Reading an antibody interface with a MerR-type domain

The target is a MerR-type helix-turn-helix domain protein from an unclassified Candidatus Omnitrophota bacterium. The site spans helical surfaces, neighbouring loops and the C-terminal tail.

Target sequence: MDDNLVSIEQLAKMLGVSTATINYYTNLGLFKVTDRRGNARLYQKDIAKKLHEQIRQLRKQGYSLRVIQERLDKGYSI

Starting antibody Fv: VH: EVQLVESGAEVKKPGASVKVSCKASGYTFDRFPITWVRQAPGQGLEWMGWINALLDKTNYAQRLQGRVTMTTDTSTSTAYMELRSLRSDDTAVYYCARNKIIDPNSADNKRLPWGQGTLVTVSS VL: DIQMTQSPSSLSASVGDRVTITCRASQSISNELNWYQQKPGKAPKLLISAASRLMSGVPSRFSGSGSGTDFTLTISSLQPDDFATYYCQQTYSNKYTFGQGTKLEIK

In silico complex, binder last:
């Protein structure tokens, strides 16, 4: 539970991306802030890793983030 | 083998609530949204809503807004549908079904199983 | 909501017949249409997704076509196992809707 919650900086390091990328995915609704500790946003690392892997694979297949977001809003899964 | 197994039949009085469970096996549960569909006796299929556990998103049919809540328990691979303020016209078989993923060519989209159905009877 | 209208509501046919069932959407849904088969007392079975994509284990005598608003399910040579009720469903919007169903009976 608590060992699965990571800060945006920790998550960015784990995924090999910038915190700006994490922010962008969060703003699109592709990542979910699970909890907050003061001003710090906390993510569940297992969920975020799974989402990132699926997003990366779809991007590799030619799907834009906008298309991925639209499909999720229609009840598809990543 | 991918399976969805629903909870047993229920008999309820008007005004009560019912919570139907749908236990999934044979796949990564939180990868796929669960859709709930009901069918009143002798009637067609009525979509109730879907839940995406991974993104914590739900979407419900307009006529059920305010009466339905869909949840999941990822630790038990179980989806739940709760319908409140039951009426006699809520008598139906309630099905859960696994939705597809974005990749249309995935093998995961070639088998989209349904639960066996849960009869909920609402009578005074 | 996107309304889905099936026709006919019921159909009598003989083994070996070619059967066509249609589904019309109240607005364009691209190819985001499913076809289901349901037998009495059983859960629906997904036959076709994305208007024309045959699901695993579904006989090749079933086919789907169409895009936009008009869609067709065809059974090329009807078999005894095919007598059931058929439903179309759109998944284009975030609120799915089913057609009213088409009951296919033995003649």
């Amino acid at each position: 539970m608590d060992d699965n919650l990571v800060s945006i900086e920790q998550l960015a390091k784990m995924l090999g991306v910038s915190t700006a990328t994490i922010n962008y995915y969060t703003n699109l609704g592709l990542f979910k802030v699970t909890d907050r500790r003061g001003n710090a946003r906390l993510y569940q690392k297992d969920i975020a890793k799974k989402l990132h892997e699926q997003i990366r694979q779809l991007r590799k297949q030619g799907y834009s983030l906008r298309v991925i977001q639209e499909r999720l809003d229609k009840g598809y899964s990543i | 083998e991918v399976q969805l197994v629903e909870s047993g039949a229920e008999v309820k009085k008007p005004g009560a609530s019912v919570k139907v469970s749908c236990k999934a096996s044979g796949y990564t549960f939180d990868r796929f949204p669960i859709t709930w569909v009901r069918q009143a006796p002798g009637q067609g299929l009525e979509w109730m809503g879907w839940i995406n556990a991974l993104l914590d998103k739900t979407n419900y049919a307009q006529r059920l807004q305010g009466r339905v809540t869909m949840t999941t328990d990822t630790s038990t691979s179980t989806a739940y549908m709760e319908l409140r303020s039951l009426r006699s016209d809520d008598t139906a078989v309630y099905y859960c079904a696994r939705n597809k993923i974005i990749d249309p060519n995935s093998a995961d989209n070639k088998r989209l199983p349904w639960g066996q159905g849960t009869l909920v009877t609402v009578s005074s | 909501d996107i309304q889905m209208t099936q026709s006919p509501s019921s159909l009598s046919a003989s083994v070996g017949d070619r059967v066509t069932i249609t589904c019309r959407a109240s607005q364009s849904i691209s190819n985001e249409l499913n076809w289901y088969q349901q037998k009495p007392g059983k859960a629906p079975k997904l036959l076709i997704s994305a208007a024309s994509r045959l699901m695993s284990g579904v006989p090749s005598r079933f086919s789907g076509s169409g895009s936009g608003t008009d869609f067709t399910l065809t059974i090329s040579s009807l078999q005894p196992d095919d007598f059931a009720t058929y439903y179309c469903q759109q998944t284009y919007s975030n609120k799915y809707t089913f057609g009213q169903g088409t009951k296919l009976e033995i003649k």

Nothing here is measured: both the structures and the outcomes come from a prediction model. Numbering is sequential along each chain. Antibody residues are marked heavy or light, and unmarked residues belong to the target. Each design is compared with the parent sequence, the best one so far.

Q: Heavy R31 in CDR-H1 hydrogen-bonds through its backbone to S77, and light N94 in CDR-L3 grazes D73 and K74. What does heavy R31I + light N94G do?

A: Predicted affinity rises, and both changes are kept. Heavy I31 retains the backbone bond and rests against K50, while light G94 skims K74. Removing a positive charge near that lysine may help, though neither change is tested alone.

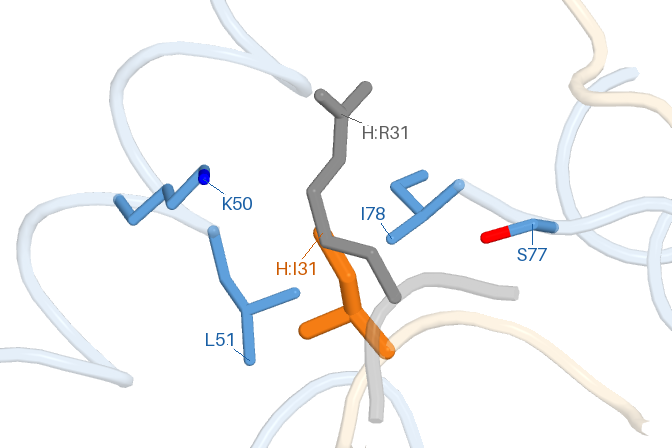
Heavy R31I near K50, L51, S77 and I78, with the old binder laid onto the new pose (old side chain gray, new orange, target residues blue). Dashes in these pictures mark polar contacts in a single prediction; the description keeps to bonds found in a majority of the models.

Q: Light Y96 in CDR-L3 lies against K74 and bonds to its backbone. How does light Y96K fare?

A: Predicted affinity falls, so the parent sequence stays. The lysine preserves the hydrogen bond but loses the packing, and light T91 no longer bonds to Y76. A slender chain may fill this space less well than the ring.

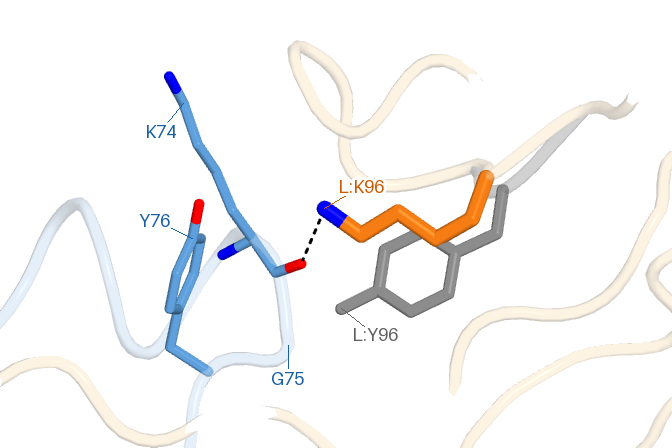
Light Y96K beside K74, G75 and Y76.

Q: Heavy D56 forms a salt bridge with K32, and heavy K100 touches Y76 and pairs backbones with S77. Light G94 skims K74, which light Y96 touches and bonds to. What follows from heavy D56S + heavy K100F + light G94N + light Y96L?

A: Predicted affinity falls sharply, and the design is dropped. The model cannot place the antibody reliably, so there are no new contacts to read. Serine cannot form the salt bridge, but no single change can be blamed.

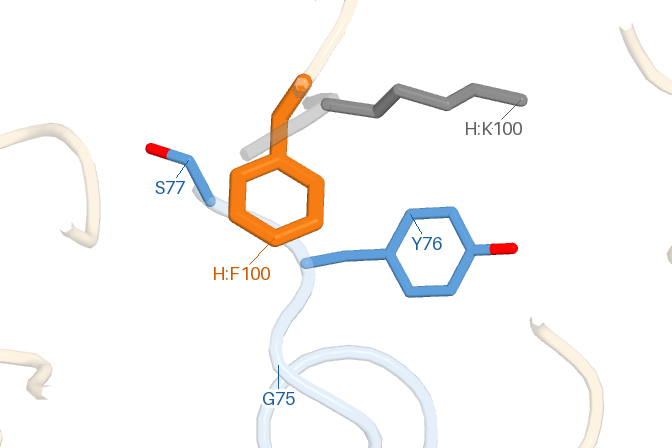
Heavy K100F near G75, Y76 and S77, with the variant laid onto the earlier design's pose.

Q: Heavy I101 in CDR-H3 presses against S77. What happens with heavy I101S?

A: Predicted affinity rises, and this becomes the parent sequence. Serine only brushes the tail, but heavy D108 gains a salt bridge with K50. A smaller residue may let the loop settle more favorably.

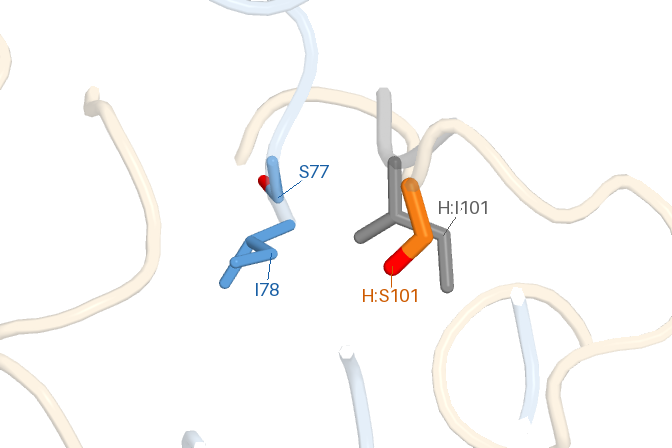
Heavy I101S beside S77 and I78.

Q: Heavy W50 covers D73 to G75, heavy N52 grazes L72, and heavy I102 nestles among L58, Y63, I68, R71 and L72. Light T91 touches and bonds to Y76. What about heavy W50H + heavy N52F + heavy I102V + light T91E?

A: Predicted affinity falls, and none is kept. Heavy F52 reaches L72 and light E91 still bonds to Y76, but heavy H50 makes little contact and heavy V102 loses I68 and L72. Shrinking two well-packed side chains is a plausible cost.

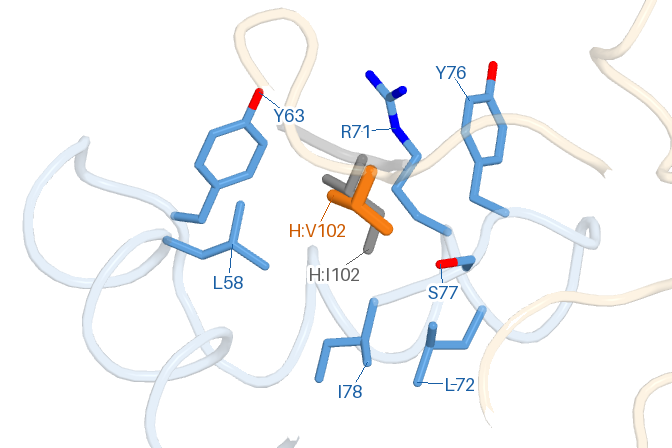
Heavy I102V among L58, Y63, R71, L72, Y76, S77 and I78.

Q: Heavy D30 rests on I47, while light Y96 now touches K74 and G75 and bonds to both backbones. What is the effect of heavy D30E + light Y96R?

A: The pair is carried forward, as predicted affinity rises. Heavy E30 still meets I47, light R96 bonds to the K74 backbone and lies over G75, and heavy S101 gains a bond to the I78 backbone. The contacts do not reveal which change matters.

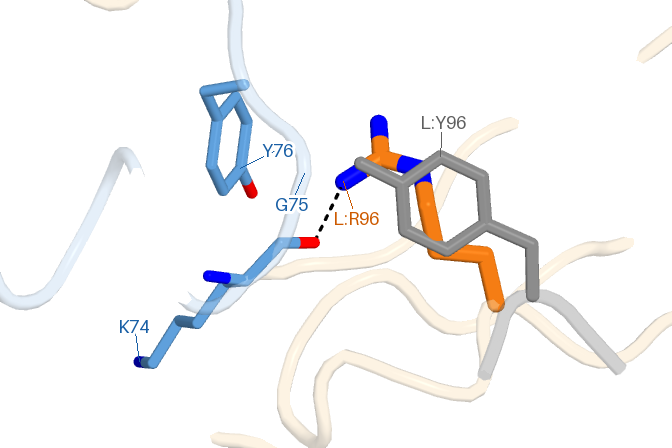
Light Y96R beside K74, G75 and Y76.

Q: Heavy T28 is only just in contact with I47 and K50, as light Y92 is with K74. How does heavy T28S + light Y92N compare?

A: Predicted affinity falls, leaving the parent sequence in place. Heavy S28 has no lasting contact, and light N92 remains marginal. Heavy D108 loses its bonds to K50 and Q54, suggesting that peripheral residues can support contacts elsewhere.

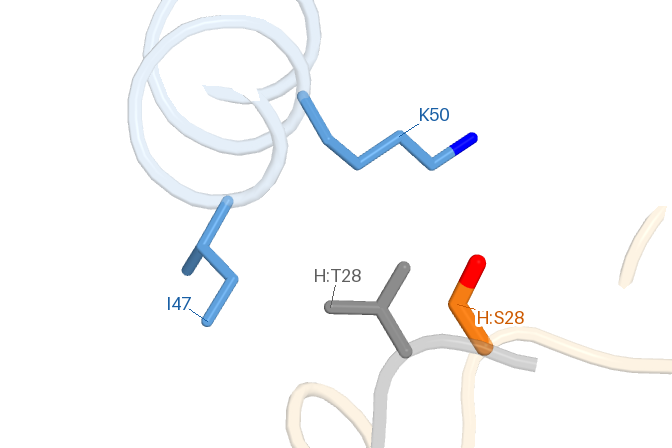
Heavy T28S near I47 and K50.

Q: Heavy N52 grazes L72, and heavy D103 hydrogen-bonds to Q61. What comes of heavy N52L + heavy D103N?

A: There is a large fall in predicted affinity, and both are discarded. The antibody shifts: heavy L52 meets Y76, heavy N103 touches L58 without the Q61 bond, and heavy I31 leaves K50, L51 and I78. That rearrangement probably accounts for the loss.

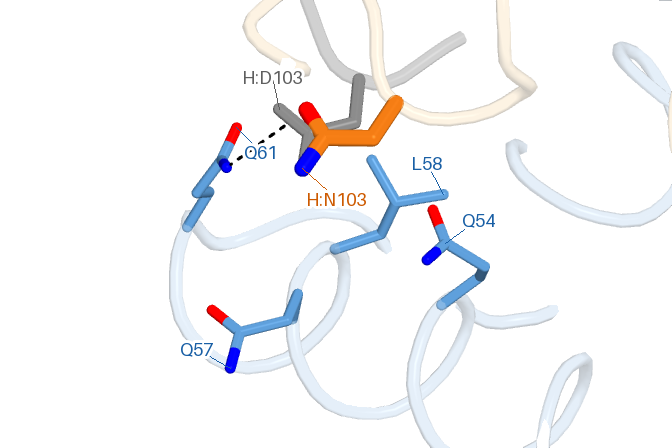
Heavy D103N near Q54, Q57, L58 and Q61.

Q: Heavy P33 lies against Y76 and S77, while the backbones of heavy A53 and heavy K100 bond to K32 and S77, respectively. Light T91 touches and bonds to Y76. What does heavy P33A + heavy A53W + heavy K100W + light T91L do?

A: Predicted affinity rises, and all four enter the parent sequence. Heavy A33 bonds to S77 through its backbone, which now has the amide hydrogen that proline lacks. Heavy W53 spreads over K32 and T34, while heavy W100 and light L91 both touch Y76. The added bond and nonpolar surface could each contribute.

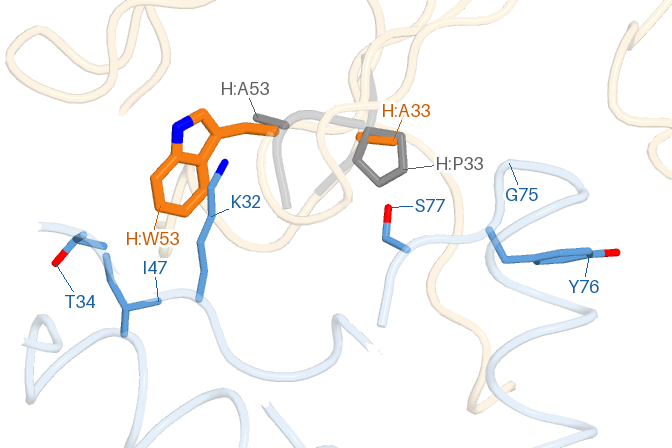
Heavy A53W + heavy P33A near K32, T34, I47, G75, Y76 and S77.

Q: Heavy S101 hydrogen-bonds to the I78 backbone. What is the result of heavy S101A?

A: Predicted affinity holds about steady, and serine stays. Alanine loses the bond and only brushes the tail. The earlier gain over isoleucine therefore seems to reflect small size more than the hydroxyl.

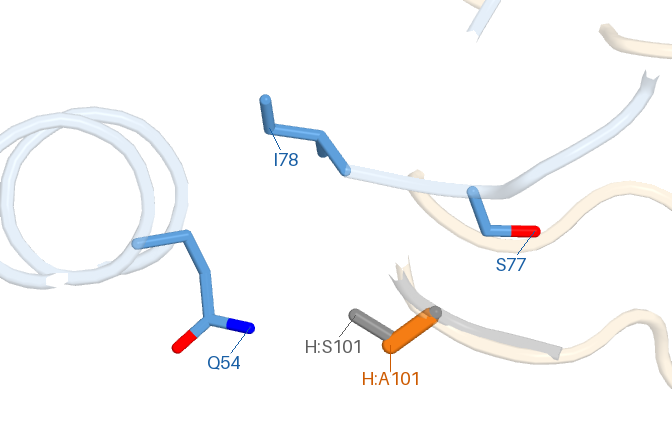
Heavy S101A near Q54, S77 and I78.

Q: Heavy E30 rests on I47. What happens with heavy E30D?

A: Predicted affinity falls steeply, so glutamate remains. Aspartate has the same charge and still touches I47, and the contacts do not explain the loss. The result suggests that glutamate contributed to the earlier gain from heavy D30E + light Y96R.

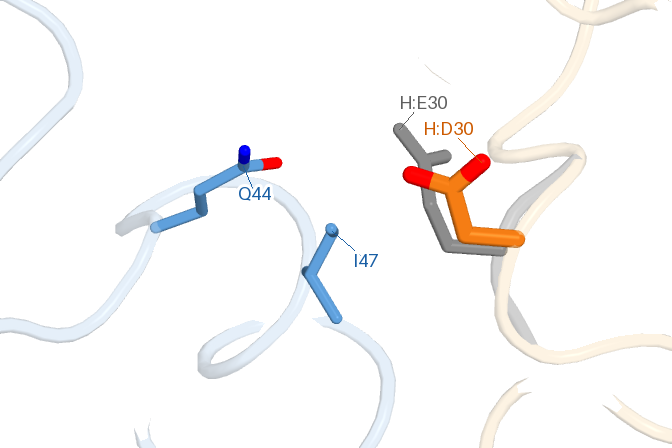
Heavy E30D near Q44 and I47.

Q: Heavy W53 covers K32 and T34, and light R96 lies over G75 and bonds to the K74 backbone. How does heavy W53D + light R96D fare?

A: The design is set aside because predicted affinity falls. Heavy D53 keeps the backbone bond to K32 but loses the packing, and light D96 hardly reaches K74. Neither acid forms a salt bridge with its nearby lysine, so the lost contacts may go uncompensated.

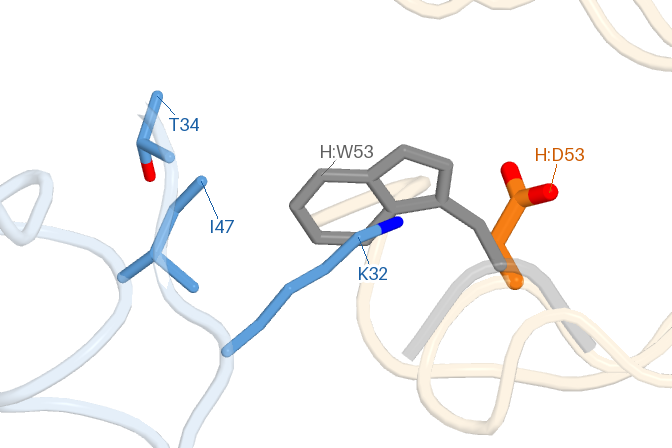
Heavy W53D near K32, T34 and I47.

Q: Heavy F32 touches S77, and heavy A33 bonds to it through the backbone. What follows from heavy F32P + heavy A33Q?

A: Predicted affinity falls a long way, and neither is kept. Both new residues meet Y76 instead of S77, with heavy Q33 bonding to its backbone. The antibody moves, and CDR-H1 loses contacts with I47 and K50. Proline's rigidity or glutamine's bulk may disturb the loop's fit.

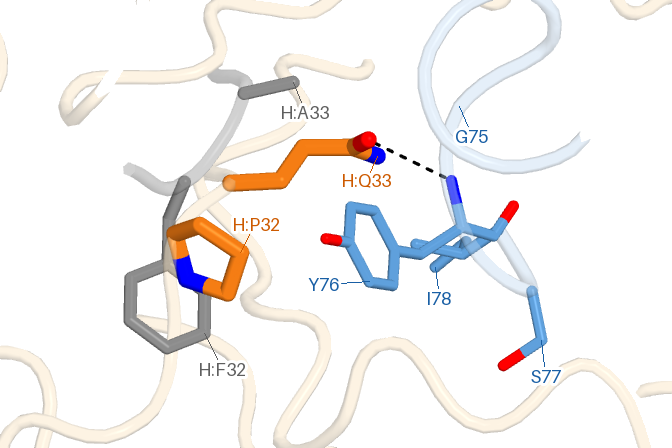
Heavy A33Q + heavy F32P beside G75, Y76, S77 and I78.

Q: Heavy W100 touches Y76 and pairs backbones with S77, while heavy D103 touches L58 and bonds to Q61. What about heavy W100G + heavy D103N?

A: Predicted affinity is essentially unchanged, and the parent sequence stands. Heavy G100 keeps the backbone pairing and heavy N103 the Q61 bond, so the ring and the charge appear dispensable. This points toward heavy N52L in the earlier fall with heavy D103N, although the background differs.

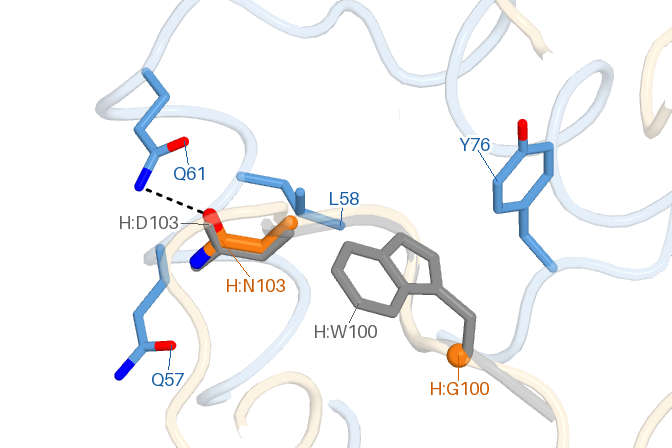
Heavy D103N + heavy W100G near Q57, L58, Q61 and Y76.

Q: Light Y92 skims K74, while light R96 bonds to the K74 backbone and covers G75. What does light Y92F + light R96P do?

A: Predicted affinity stays level, and the changes are not adopted. Light F92 remains marginal and light P96 makes no consistent contact. The arginine's contacts thus seem unnecessary here, and packing alone may not explain the earlier result with light Y96K.

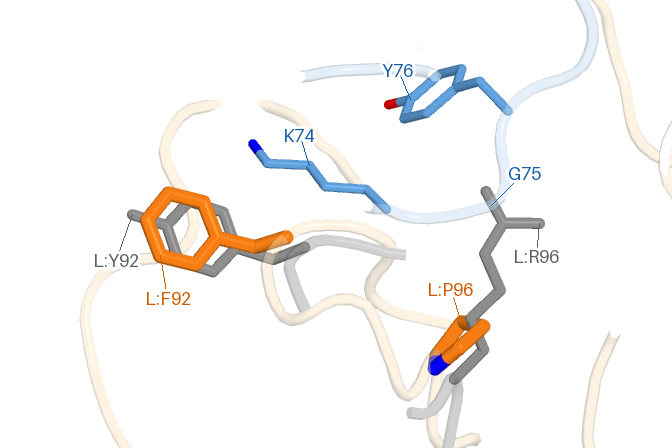
Light R96P + light Y92F near K74, G75 and Y76.

Q: Heavy I31 sits against K50, L51 and I78, and light R96 engages K74 and G75. How does heavy I31P + light R96K compare?

A: Predicted affinity falls, and the parent sequence is retained. Heavy P31 loses I78, while light K96 keeps its bond but leaves G75. Either could be responsible, since proline constrains the loop and lysine has already fared poorly at this light position.

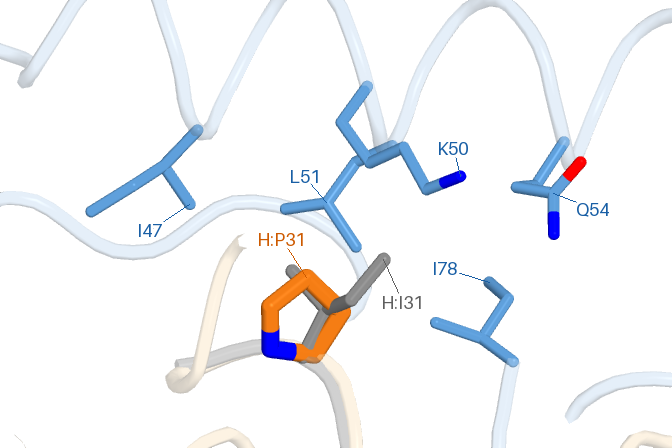
Heavy I31P near I47, K50, L51, Q54 and I78.

The best design overall carries heavy D30E + R31I + P33A + A53W + K100W + I101S and light T91L + N94G + Y96R. Its predicted affinity is far above the start's, and its interface is modelled with confidence.

Final sequence: VH: EVQLVESGAEVKKPGASVKVSCKASGYTFEIFAITWVRQAPGQGLEWMGWINWLLDKTNYAQRLQGRVTMTTDTSTSTAYMELRSLRSDDTAVYYCARNWSIDPNSADNKRLPWGQGTLVTVSS VL: DIQMTQSPSSLSASVGDRVTITCRASQSISNELNWYQQKPGKAPKLLISAASRLMSGVPSRFSGSGSGTDFTLTISSLQPDDFATYYCQQLYSGKRTFGQGTKLEIK

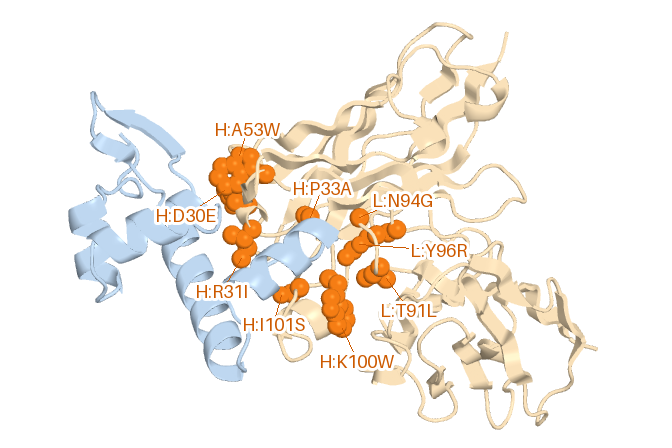
The final complex, with the target pale blue, the binder pale orange and side chains that differ from the start as orange spheres.

The predictions favor a binder that holds the target's tail, especially S77, through backbone bonds from heavy 33, 99, 100 and 102. Heavy I102 fills the largely hydrophobic patch around L58, Y63, I68 and L72, beside a small residue at heavy 101. Glutamate is preferred at heavy 30, and the best design sets isoleucine at heavy 31 against K50, L51 and I78, with tryptophans at heavy 50 and 53 covering target surface. Its salt bridges join heavy D56 to K32, heavy K57 to D73, heavy D108 to K50 and light E32 to K74.

Heavy 100 and 103 and light 96 appear more tolerant. The predictions argue most directly against aspartate at heavy 30, isoleucine at heavy 101 and lysine at light 96. Less certainly, because these came with other changes, they discourage proline at heavy 31 or 32, bulky hydrophobic residues at heavy 52, and smaller side chains at heavy 50, 53 or 102.